# Fitting a nanobody to a helical face of RteC

How do you cover exposed aromatic rings when they are surrounded by charges of both signs? That is the problem at this site on the RteC protein from Flavobacteriaceae, where helices display phenylalanine and tyrosine among lysines, arginines and acidic side chains. A binder has to bury nonpolar surface while leaving each charge either solvated or paired. The structures and outcomes here are all computed rather than measured, so read every effect on binding as a prediction.

Target sequence: MNEEKLFKYISFLKAEFARHSYDEYIDEDEINQLNIEIRRFKKYVIDSTIISDAFKQEIYKVDFNLEETRHNRSKPSIFFWLFGGDYGKRYAEQENRKNRFQKLSNDLENLEFRLKAM

Starting nanobody (VHH, 119 residues): QVQLQESGGGLVQAGGSLRLSCAASGTIISNYNMGWYRQAPGKQREWVAGILADGDTDYADFVKGRFTISRDNAKNTVFLQMNSLKPEDTAVYYCNRMLSLFGSSKGPWGKGTQVTVSS

Predicted starting complex, target first:
């Protein structure tokens, strides 16, 4: 029962992180909701009596901090691009965000694989 | 822009069945965690069932064994098969992306599809 919910949370978060890795722009309200879901996931992990403490430590090593992903919150206007917006900074922030979400999705996929092999 | 359209509601007698459809455009629906929600008059919208991007499903306790969520990727459509309907199932039904596991989703919401179950 608690293990079933844990697997569902991993699957849910994996899919959310994957789709965010392809989004060009961020919806701040969606990130706020994702933080809520991450906290709920961590509570399921803390409360679990089925998962070994060693495996819980592997979950705790995943860096779920999403604050750096809040850059590029909205689509830039055509005037931003036409009038010399900082392309390099905006592009770097966008790529950093995508890579962050890709890593999180991969981390959860690896956790899911290891948990199923137990 | 993702667009979702609910259909398939109607008036049915208690014990009857309906199949709801959630047709998507502007995206590939199988990339999302998708859910069905319902709202009865004077009540808060509540989660009914979900289908995750990987195909895993789950249901609220009040519909387990009676409702089945499914997805047809070729039609880009999510379905809710509702069997053994009860008057308590009367509500407007909505589909949306699941931004919360087992909780409320964030809008925007469509018009939904009305399900009315008579005794």
């Amino acid at each position: 029962m608690n293990e079933e919910k844990l697997f569902k949370y991993i699957s849910f978060l994996k899919a959310e992180f994957a789709r965010h890795s392809y989004d060009e722009y961020i919806d701040e309200d969606e990130i706020n909701q994702l933080n809520i879901e991450i906290r709920r996931f961590k509570k399921y992990v803390i409360d679990s009596t089925i998962i070994s403490d060693a495996f819980k430590q592997e979950i705790y090593k995943v860096d779920f901090n999403l604050e750096e992903t809040r850059h590029n919150r909205s689509k830039p206007s055509i005037f931003f691009w036409l009038f010399g917006g900082d392309y390099g900074k905006r592009y770097a922030e966008q790529e950093n965000r995508k890579n962050r979400f890709q890593k999180l999705s991969n981390d959860l996929e690896n956790l899911e694989f290891r948990l199923k092999a137990m | 822009q993702v667009q979702l359209q609910e259909s398939g509601g109607g008036l049915v007698q208690a014990g009857g069945s309906l199949r709801l459809s959630c047709a998507a455009s502007g995206t590939i629906i199988s990339n999302y965690n998708m859910g069905w929600y319902r709202q009865a008059p004077g009540k808060q919208r509540e989660w009914v069932a979900g289908i995750l991007a990987d195909g895993d499903t789950d249901y609220a306790d009040f519909v387990k064994g009676r409702f089945t969520i499914s997805r047809d990727n070729a039609k880009n459509t999510v379905f809710l098969q509702m069997n053994s309907l009860k008057p308590e199932d009367t509500a407007v039904y909505y589909c949306n992306r699941m931004l919360s596991l087992f909780g409320s989703s964030k809008g925007p919401w469509g018009k939904g599809t009305q399900v009315t179950v008579s005794s």

Numbering is sequential along each chain and follows no antibody scheme. In the starting model, the binder's Asn33 (CDR1), Leu52 (CDR2) and Leu101 (CDR3) gather around target Phe12, with salt bridges farther out. All mutations are in the binder, and each mutant is compared with the parent sequence, meaning the best design up to that point.

## 1. Asn33Ser, Asp56Glu, Phe102Trp

This mutant ranks far worse than the parent sequence. Ser33 still lies against target Phe12 but loses the hydrogen bond to its backbone, perhaps for lack of reach. In CDR2, Glu56 gives up the salt bridge to target Lys8. Trp102 gains packing on target Tyr9 and may simply be outweighed by those losses.

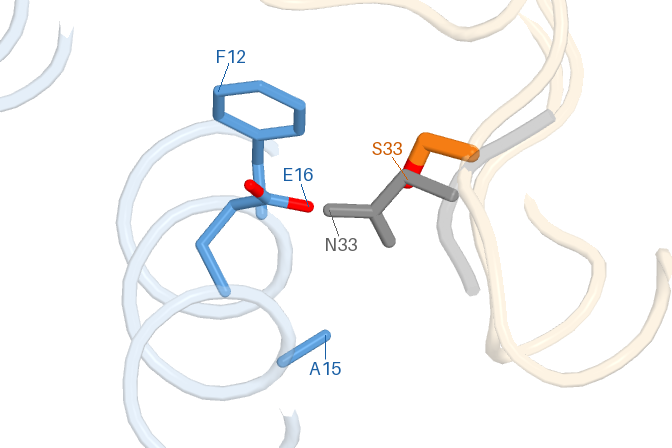
Asn33Ser, with the old side chain in gray, the new one in orange, and target Phe12, Ala15 and Glu16 in blue. Only one of the repeated predictions is pictured each time, with dashes for its possible hydrogen bonds; the text counts only contacts that most of the models share.

## 2. Met98Ala, Leu101Val, Lys106His

These CDR3 mutations also rank far worse. The model cannot place the mutant reliably, leaving only the old contacts as a guide. Leu101 covers target Tyr9 and Phe12, and Lys106 pairs with target Asp29, so shorter side chains and a lost charge could both contribute.

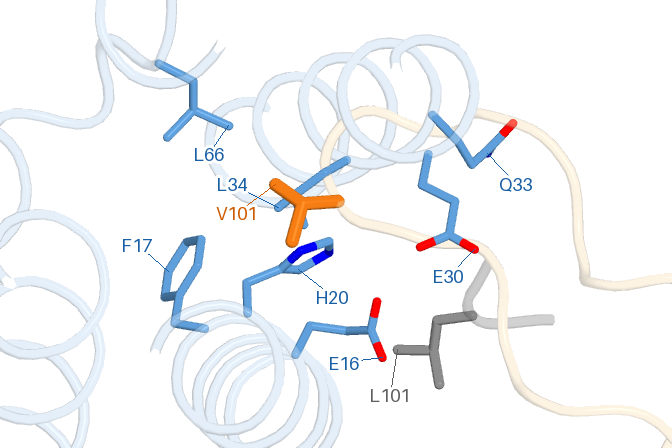
Leu101Val overlaid on the parent pose, with target residues including Glu16, Phe17, His20 and Leu34.

## 3. Ile29Leu, Ser30Arg, Lys106Glu

The result ranks far worse. CDR1 positions 29 and 30 make no lasting contact before or after, whereas Glu106 loses the lysine's packing and salt bridge with target Asp29. Reversing a charge beside an acidic patch is the likeliest cause, although indirect effects from CDR1 remain possible.

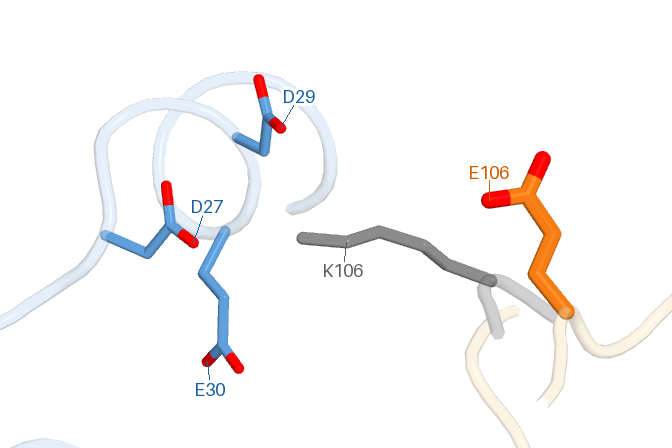
Lys106Glu with target Asp27, Asp29 and Glu30.

## 4. Leu99Val, Ser100Thr, Leu101Gln

With this stretch of CDR3 changed, the design ranks far worse and has no dependable pose. In the parent sequence, Ser100 hydrogen-bonds to target Glu37 and Arg40, while Leu101 rests on the aromatic patch. A polar amide probably suits that patch poorly, and the new beta-branched residues may also distort the loop.

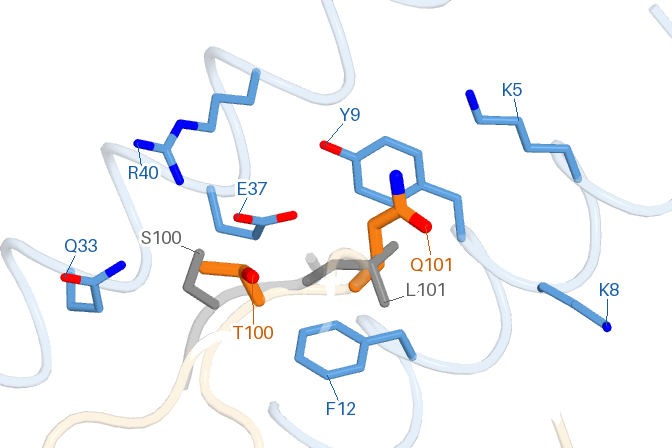
Leu101Gln and Ser100Thr with target residues including Tyr9, Phe12, Glu37 and Arg40.

## 5. Met98Leu, Ser100Ala, Leu101Glu

Again the mutant ranks far worse, and its placement is uncertain. Ala100 lacks the hydroxyl that serine offers to target Glu37 and Arg40. Glu101 would bring a carboxylate against target Tyr9 and Phe12, where shedding its water should be costly.

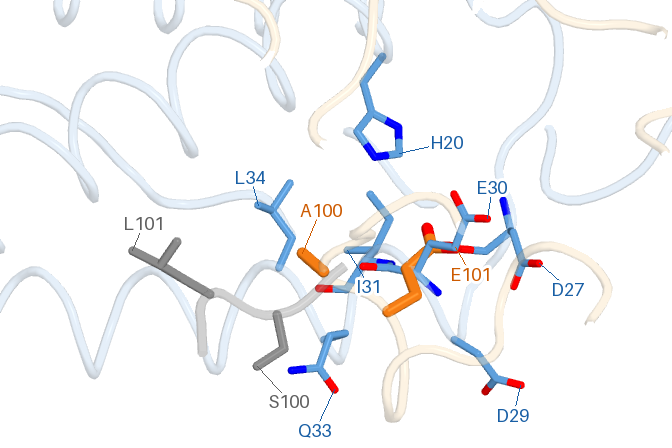
Ser100Ala and Leu101Glu overlaid on the parent pose, with target residues including His20, Asp29, Glu30 and Gln33.

## 6. Leu101Phe

This single mutation ranks better and is carried forward. Phe101 keeps the packing on target Tyr9 and Phe12 and the backbone hydrogen bond to target Glu37, and it extends to target Lys5 and Lys8. The broader ring appears to suit a surface made of aromatic rings and lysine methylenes.

Elsewhere, binder Met98 settles against target Phe12. Binder Asp58 gains a salt bridge to target Lys5 as Asp56 loses its own to target Lys8.

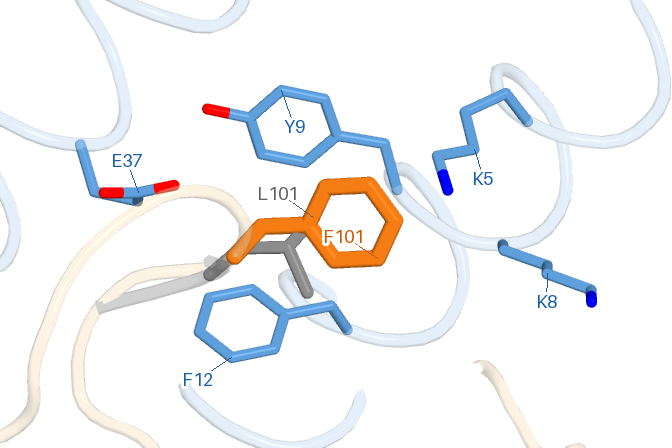
Leu101Phe among target Lys5, Lys8, Tyr9, Phe12 and Glu37.

## 7. Ser100Phe

Phenylalanine here ranks worse, so serine stays. The ring lies against target Ile36, Glu37 and Arg40, but the serine's hydrogen bonds disappear. Binder Phe102 also leaves target Tyr44 while gaining a backbone hydrogen bond to target Arg40. This charged spot seems to prefer a small polar partner to extra nonpolar bulk.

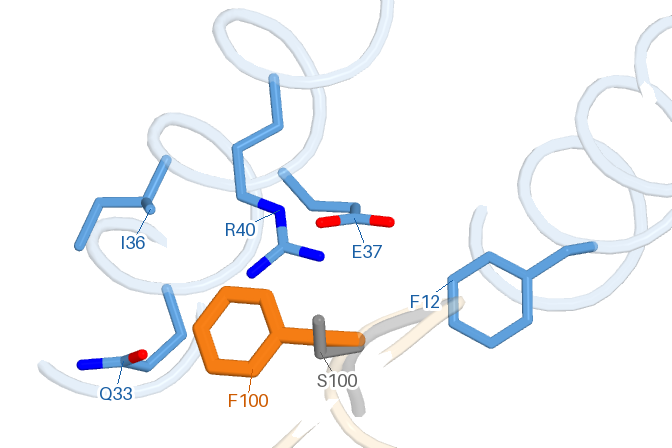
Ser100Phe with target residues including Ile36, Glu37 and Arg40.

## 8. Asp54Asn, Phe102Tyr, Ser104Asp

Together these rank better, and all three enter the parent sequence. Ser104 has no stable partner, but Asp104 forms a salt bridge with target Arg40, which may outweigh its closeness to the like charge of target Glu37. Tyr102 stays on target Tyr9 and trades target Tyr44 for Arg40.

Asn54 preserves the hydrogen bond to target Ser11, so that contact needs no charge. Binder Asp58 and Met98 lose contacts, and the net gain cannot be assigned to any one mutation.

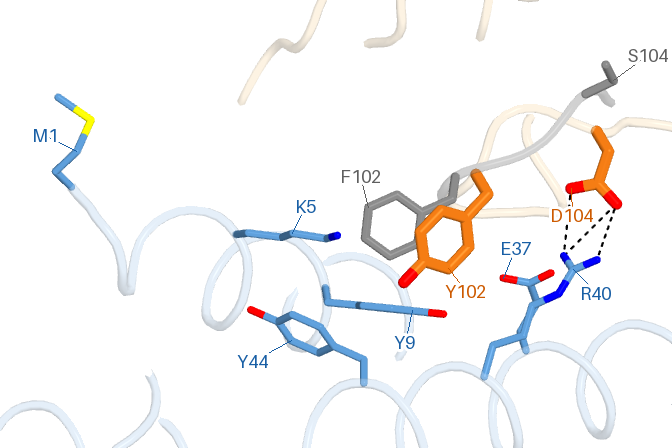
Phe102Tyr and Ser104Asp with target residues including Tyr9, Glu37, Arg40 and Tyr44.

## 9. Ala53Val, Tyr102Trp, Lys106Leu

The mutant ranks better and becomes the parent sequence. Trp102 spreads across target Lys5, Tyr9, Arg40 and Tyr44 and hydrogen-bonds to that same Tyr9, a good use of a large ring carrying a donor. Val53 packs against target Ala15, which alanine only brushes. Leu106 rests on target Gln33, replacing a lysine that by now has no salt bridge.

Binder Ser100 loses its hydrogen bond to target Arg40, while Asp104 gains one to target Gln33. Packing grows at each mutated position, so the credit may be shared.

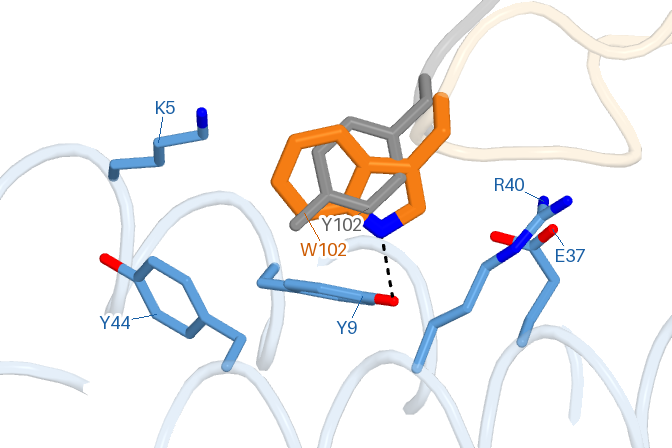
Tyr102Trp with target Lys5, Tyr9, Glu37, Arg40 and Tyr44.

## 10. Tyr32Phe, Asp56Glu, Ser100Arg

This combination ranks far worse, with no trustworthy pose. In the parent sequence, Tyr32 leans on target Arg19, Asp56 only grazes target Lys8, and Ser100 hydrogen-bonds to target Glu37. Arg100 is a reasonable suspect, since it would crowd a long cation in beside target Arg40.

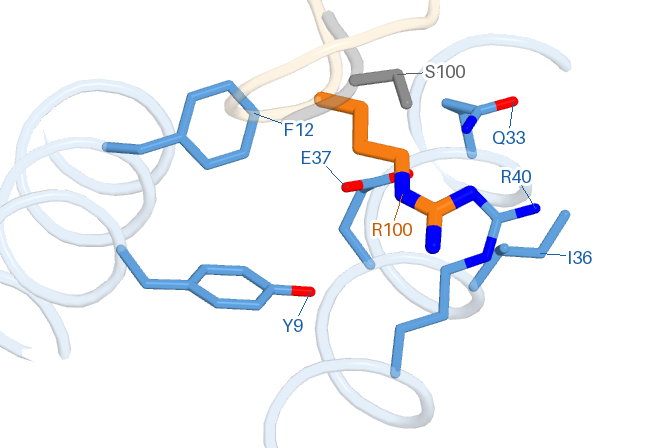
Ser100Arg overlaid on the parent pose, with target residues including Gln33, Ile36, Glu37 and Arg40.

## 11. Leu52Asp, Ser100Arg, Asp104Tyr

Here too the design ranks far worse and cannot be placed reliably. Asp52 puts a charge where leucine covers target Lys8 and Phe12, and Tyr104 cannot form the salt bridge to target Arg40. Arg100 recurs, but with such disruptive companions its own effect remains unproven.

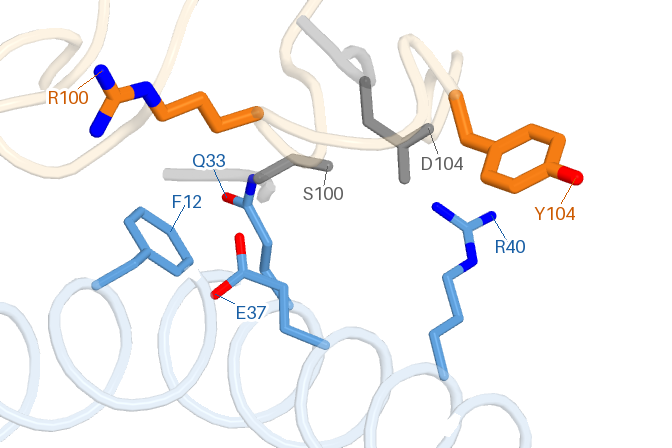
Asp104Tyr and Ser100Arg with target Phe12, Gln33, Glu37 and Arg40.

## 12. Phe101Leu

Restoring leucine ranks far worse, and no convincing pose emerges. This isolates the value of the ring that spans target Lys5, Lys8, Tyr9 and Phe12. Leucine does support a pose in the starting design, so the interface may have grown more dependent on Phe101 as other positions changed.

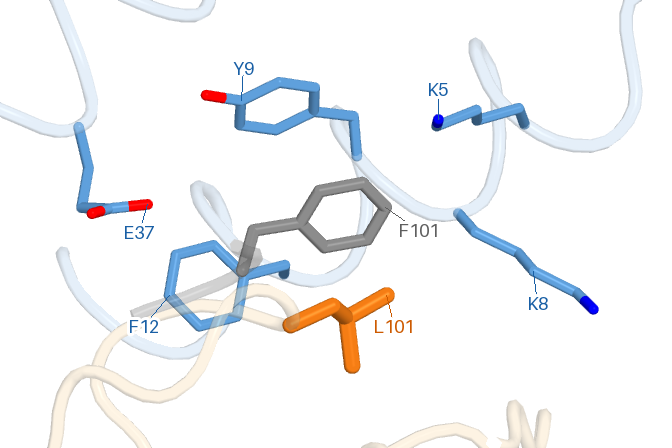
Phe101Leu overlaid on the parent pose, with target Lys5, Lys8, Tyr9, Phe12 and Glu37.

## 13. Phe101Tyr

Tyrosine ranks about the same, and the parent sequence keeps Phe101. The new ring covers the same target residues, and the backbone hydrogen bond to target Glu37 persists. The six-membered ring seems to do the work, with the hydroxyl merely tolerated.

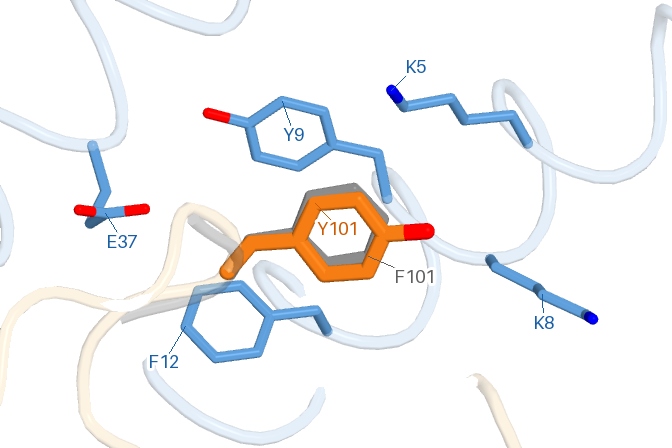
Phe101Tyr among target Lys5, Lys8, Tyr9, Phe12 and Glu37.

## 14. Tyr32Phe

The ranking is essentially unchanged, so Tyr32 stays. Either ring lies against target Arg19, suggesting that the hydroxyl adds little. This also points to Ser100Arg, Asp56Glu or a combined effect as the trouble in mutant 10.

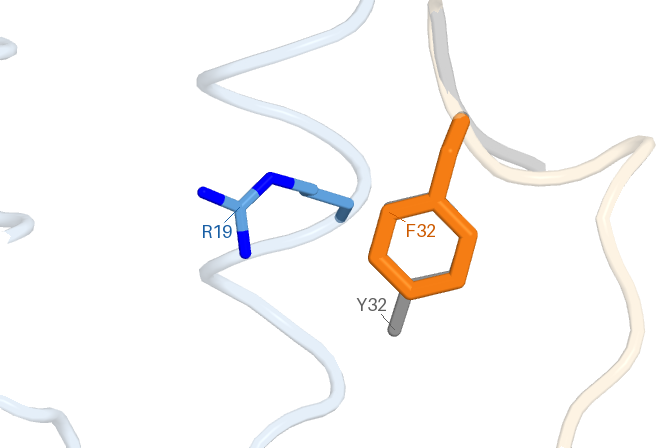
Tyr32Phe beside target Arg19.

## 15. Leu52Val, Asn54Leu, Asp56Asn

These CDR2 mutations rank far worse. The shorter Val52 retains target Phe12 but loses target Lys8, Leu54 gives up the hydrogen bond to target Ser11, and position 56 remains marginal. In CDR3, Arg97 loses its salt bridge to target Glu30. New contacts, such as binder Asn33 with target Glu16, apparently do not compensate.

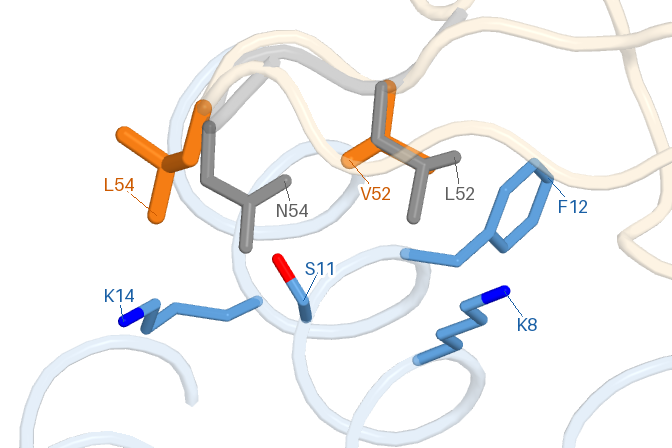
Leu52Val and Asn54Leu with target Lys8, Ser11, Phe12 and Lys14.

## 16. Asp58Ser, Leu99Ala, Asp104Thr

This mutant ranks worse than the parent sequence. Ala99 loses the leucine's packing on target Glu30, while Thr104 loses the salt bridge to target Arg40 and the hydrogen bond to target Gln33. Those losses probably outweigh any relief from removing an acid near target Glu37. Binder Asp58 has little contact to lose.

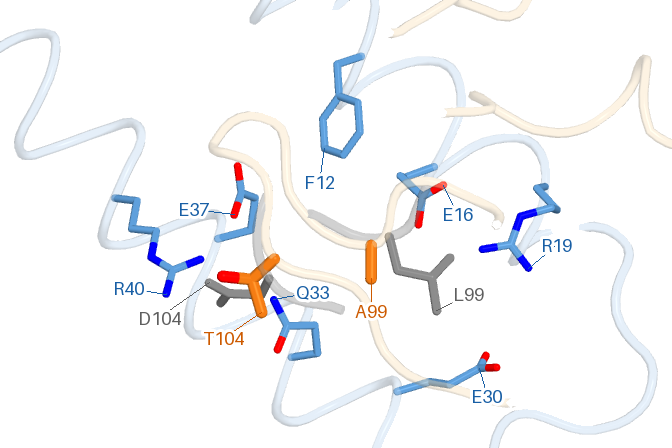
Leu99Ala and Asp104Thr with target residues including Glu30, Gln33, Glu37 and Arg40.

## 17. Asn54Thr, Thr57Trp, Leu99Gly

The three together rank far worse. Thr54 misses the hydrogen bond to target Ser11, and Gly99 leaves target Glu30 and may loosen CDR3. Trp57 keeps the hydrogen bond to target Lys8, as a backbone contact can. Binder Tyr32, Asn33 and Leu52 also lose contacts, suggesting a wider disturbance.

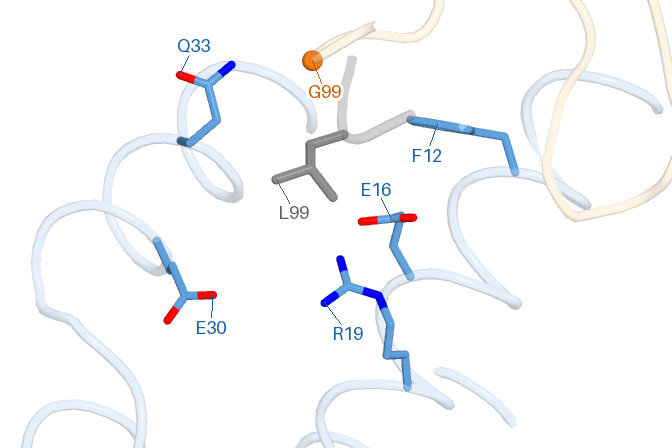
Leu99Gly with target Phe12, Glu16, Arg19, Glu30 and Gln33.

## 18. Asn33Pro, Leu52Met, Arg97Asn

With these mutations the design ranks far worse. Pro33 touches target Phe12 but has no donor for its backbone, and Met52 loses the packing on target Lys8. Asn97 removes a like-charge approach to target Arg19, but also the salt bridge to target Glu30. Keeping side chains against target Phe12 does not appear sufficient.

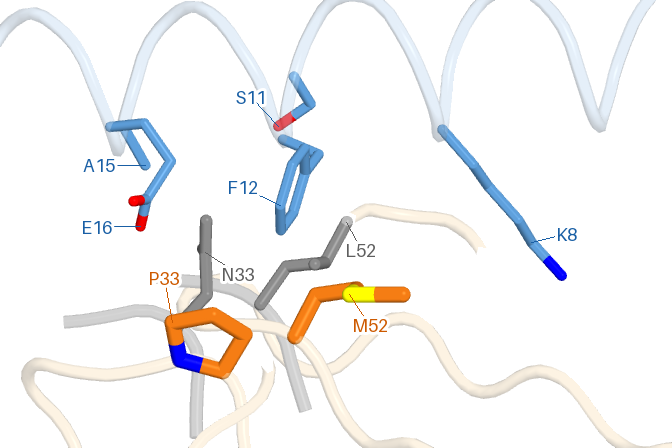
Asn33Pro and Leu52Met with target residues including Lys8, Ser11 and Phe12.

## 19. Asn33Lys, Thr57Gln, Phe101Trp

This set ranks far worse and yields no reliable pose. Lys33 replaces the compact amide that hydrogen-bonds to the backbone of target Phe12, and Trp101 may be too large for the space that phenylalanine fills. Thr57 meets target Lys8 through its own backbone, making it a weaker suspect, but none of these mutations is tested alone.

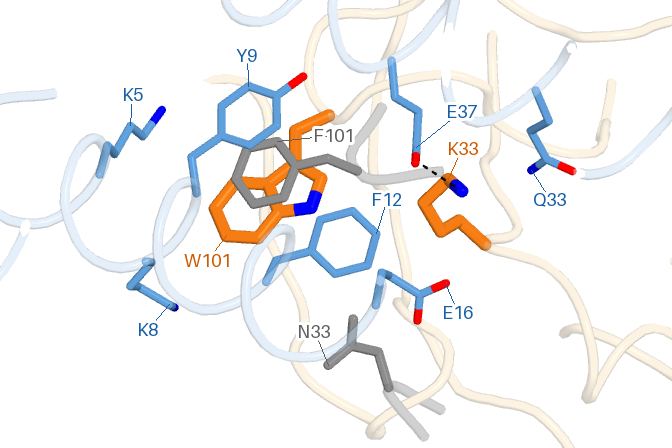
Phe101Trp and Asn33Lys with target residues including Lys8, Tyr9, Phe12 and Glu16.

## What this target wants from a binder

The best design overall is mutant 9, which ranks far better than the start and has a confidently predicted interface. It carries Ala53Val, Asp54Asn, Leu101Phe, Phe102Trp (by way of tyrosine), Ser104Asp and Lys106Leu.

Final sequence: QVQLQESGGGLVQAGGSLRLSCAASGTIISNYNMGWYRQAPGKQREWVAGILVNGDTDYADFVKGRFTISRDNAKNTVFLQMNSLKPEDTAVYYCNRMLSFWGDSLGPWGKGTQVTVSS

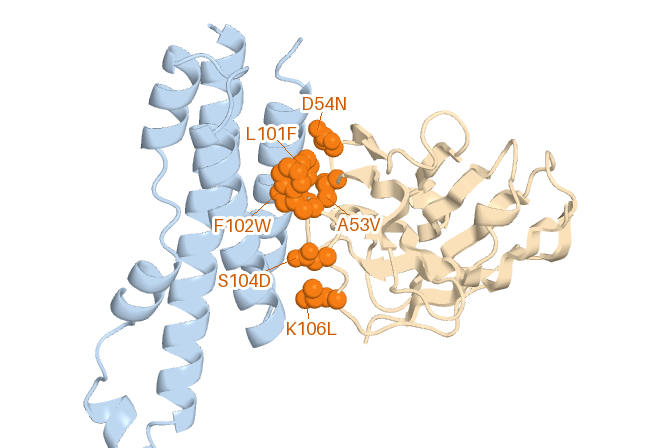
The whole final complex, with the target in pale blue, the binder in pale orange, and side chains that differ from the start as orange spheres.

The predictions favor an aromatic core in CDR3. The clearest evidence is for phenylalanine or tyrosine at binder position 101, against target Lys5, Lys8, Tyr9 and Phe12. Trp102 extends that core toward target Arg40 and Tyr44, and Val53 and Leu106 add packing at the edges, although their benefit is seen only as a group.

Around the core, the favored binder keeps leucines at 52 and 99 and an aromatic ring at 32. It uses compact polar side chains for hydrogen bonds: Asn33 to the backbone of target Phe12, Asn54 to target Ser11, and Ser100 to target Glu37. Binder Arg97 and Asp104 pair with target Glu30 and Arg40, respectively.

The predictions argue most directly against shrinking position 101 to leucine or placing a bulky ring at 100. With less certainty, because those mutations come in groups, they also disfavor charges at 52 or 101, arginine at 100, trimming Leu99, and giving up the polar contacts around the aromatic core.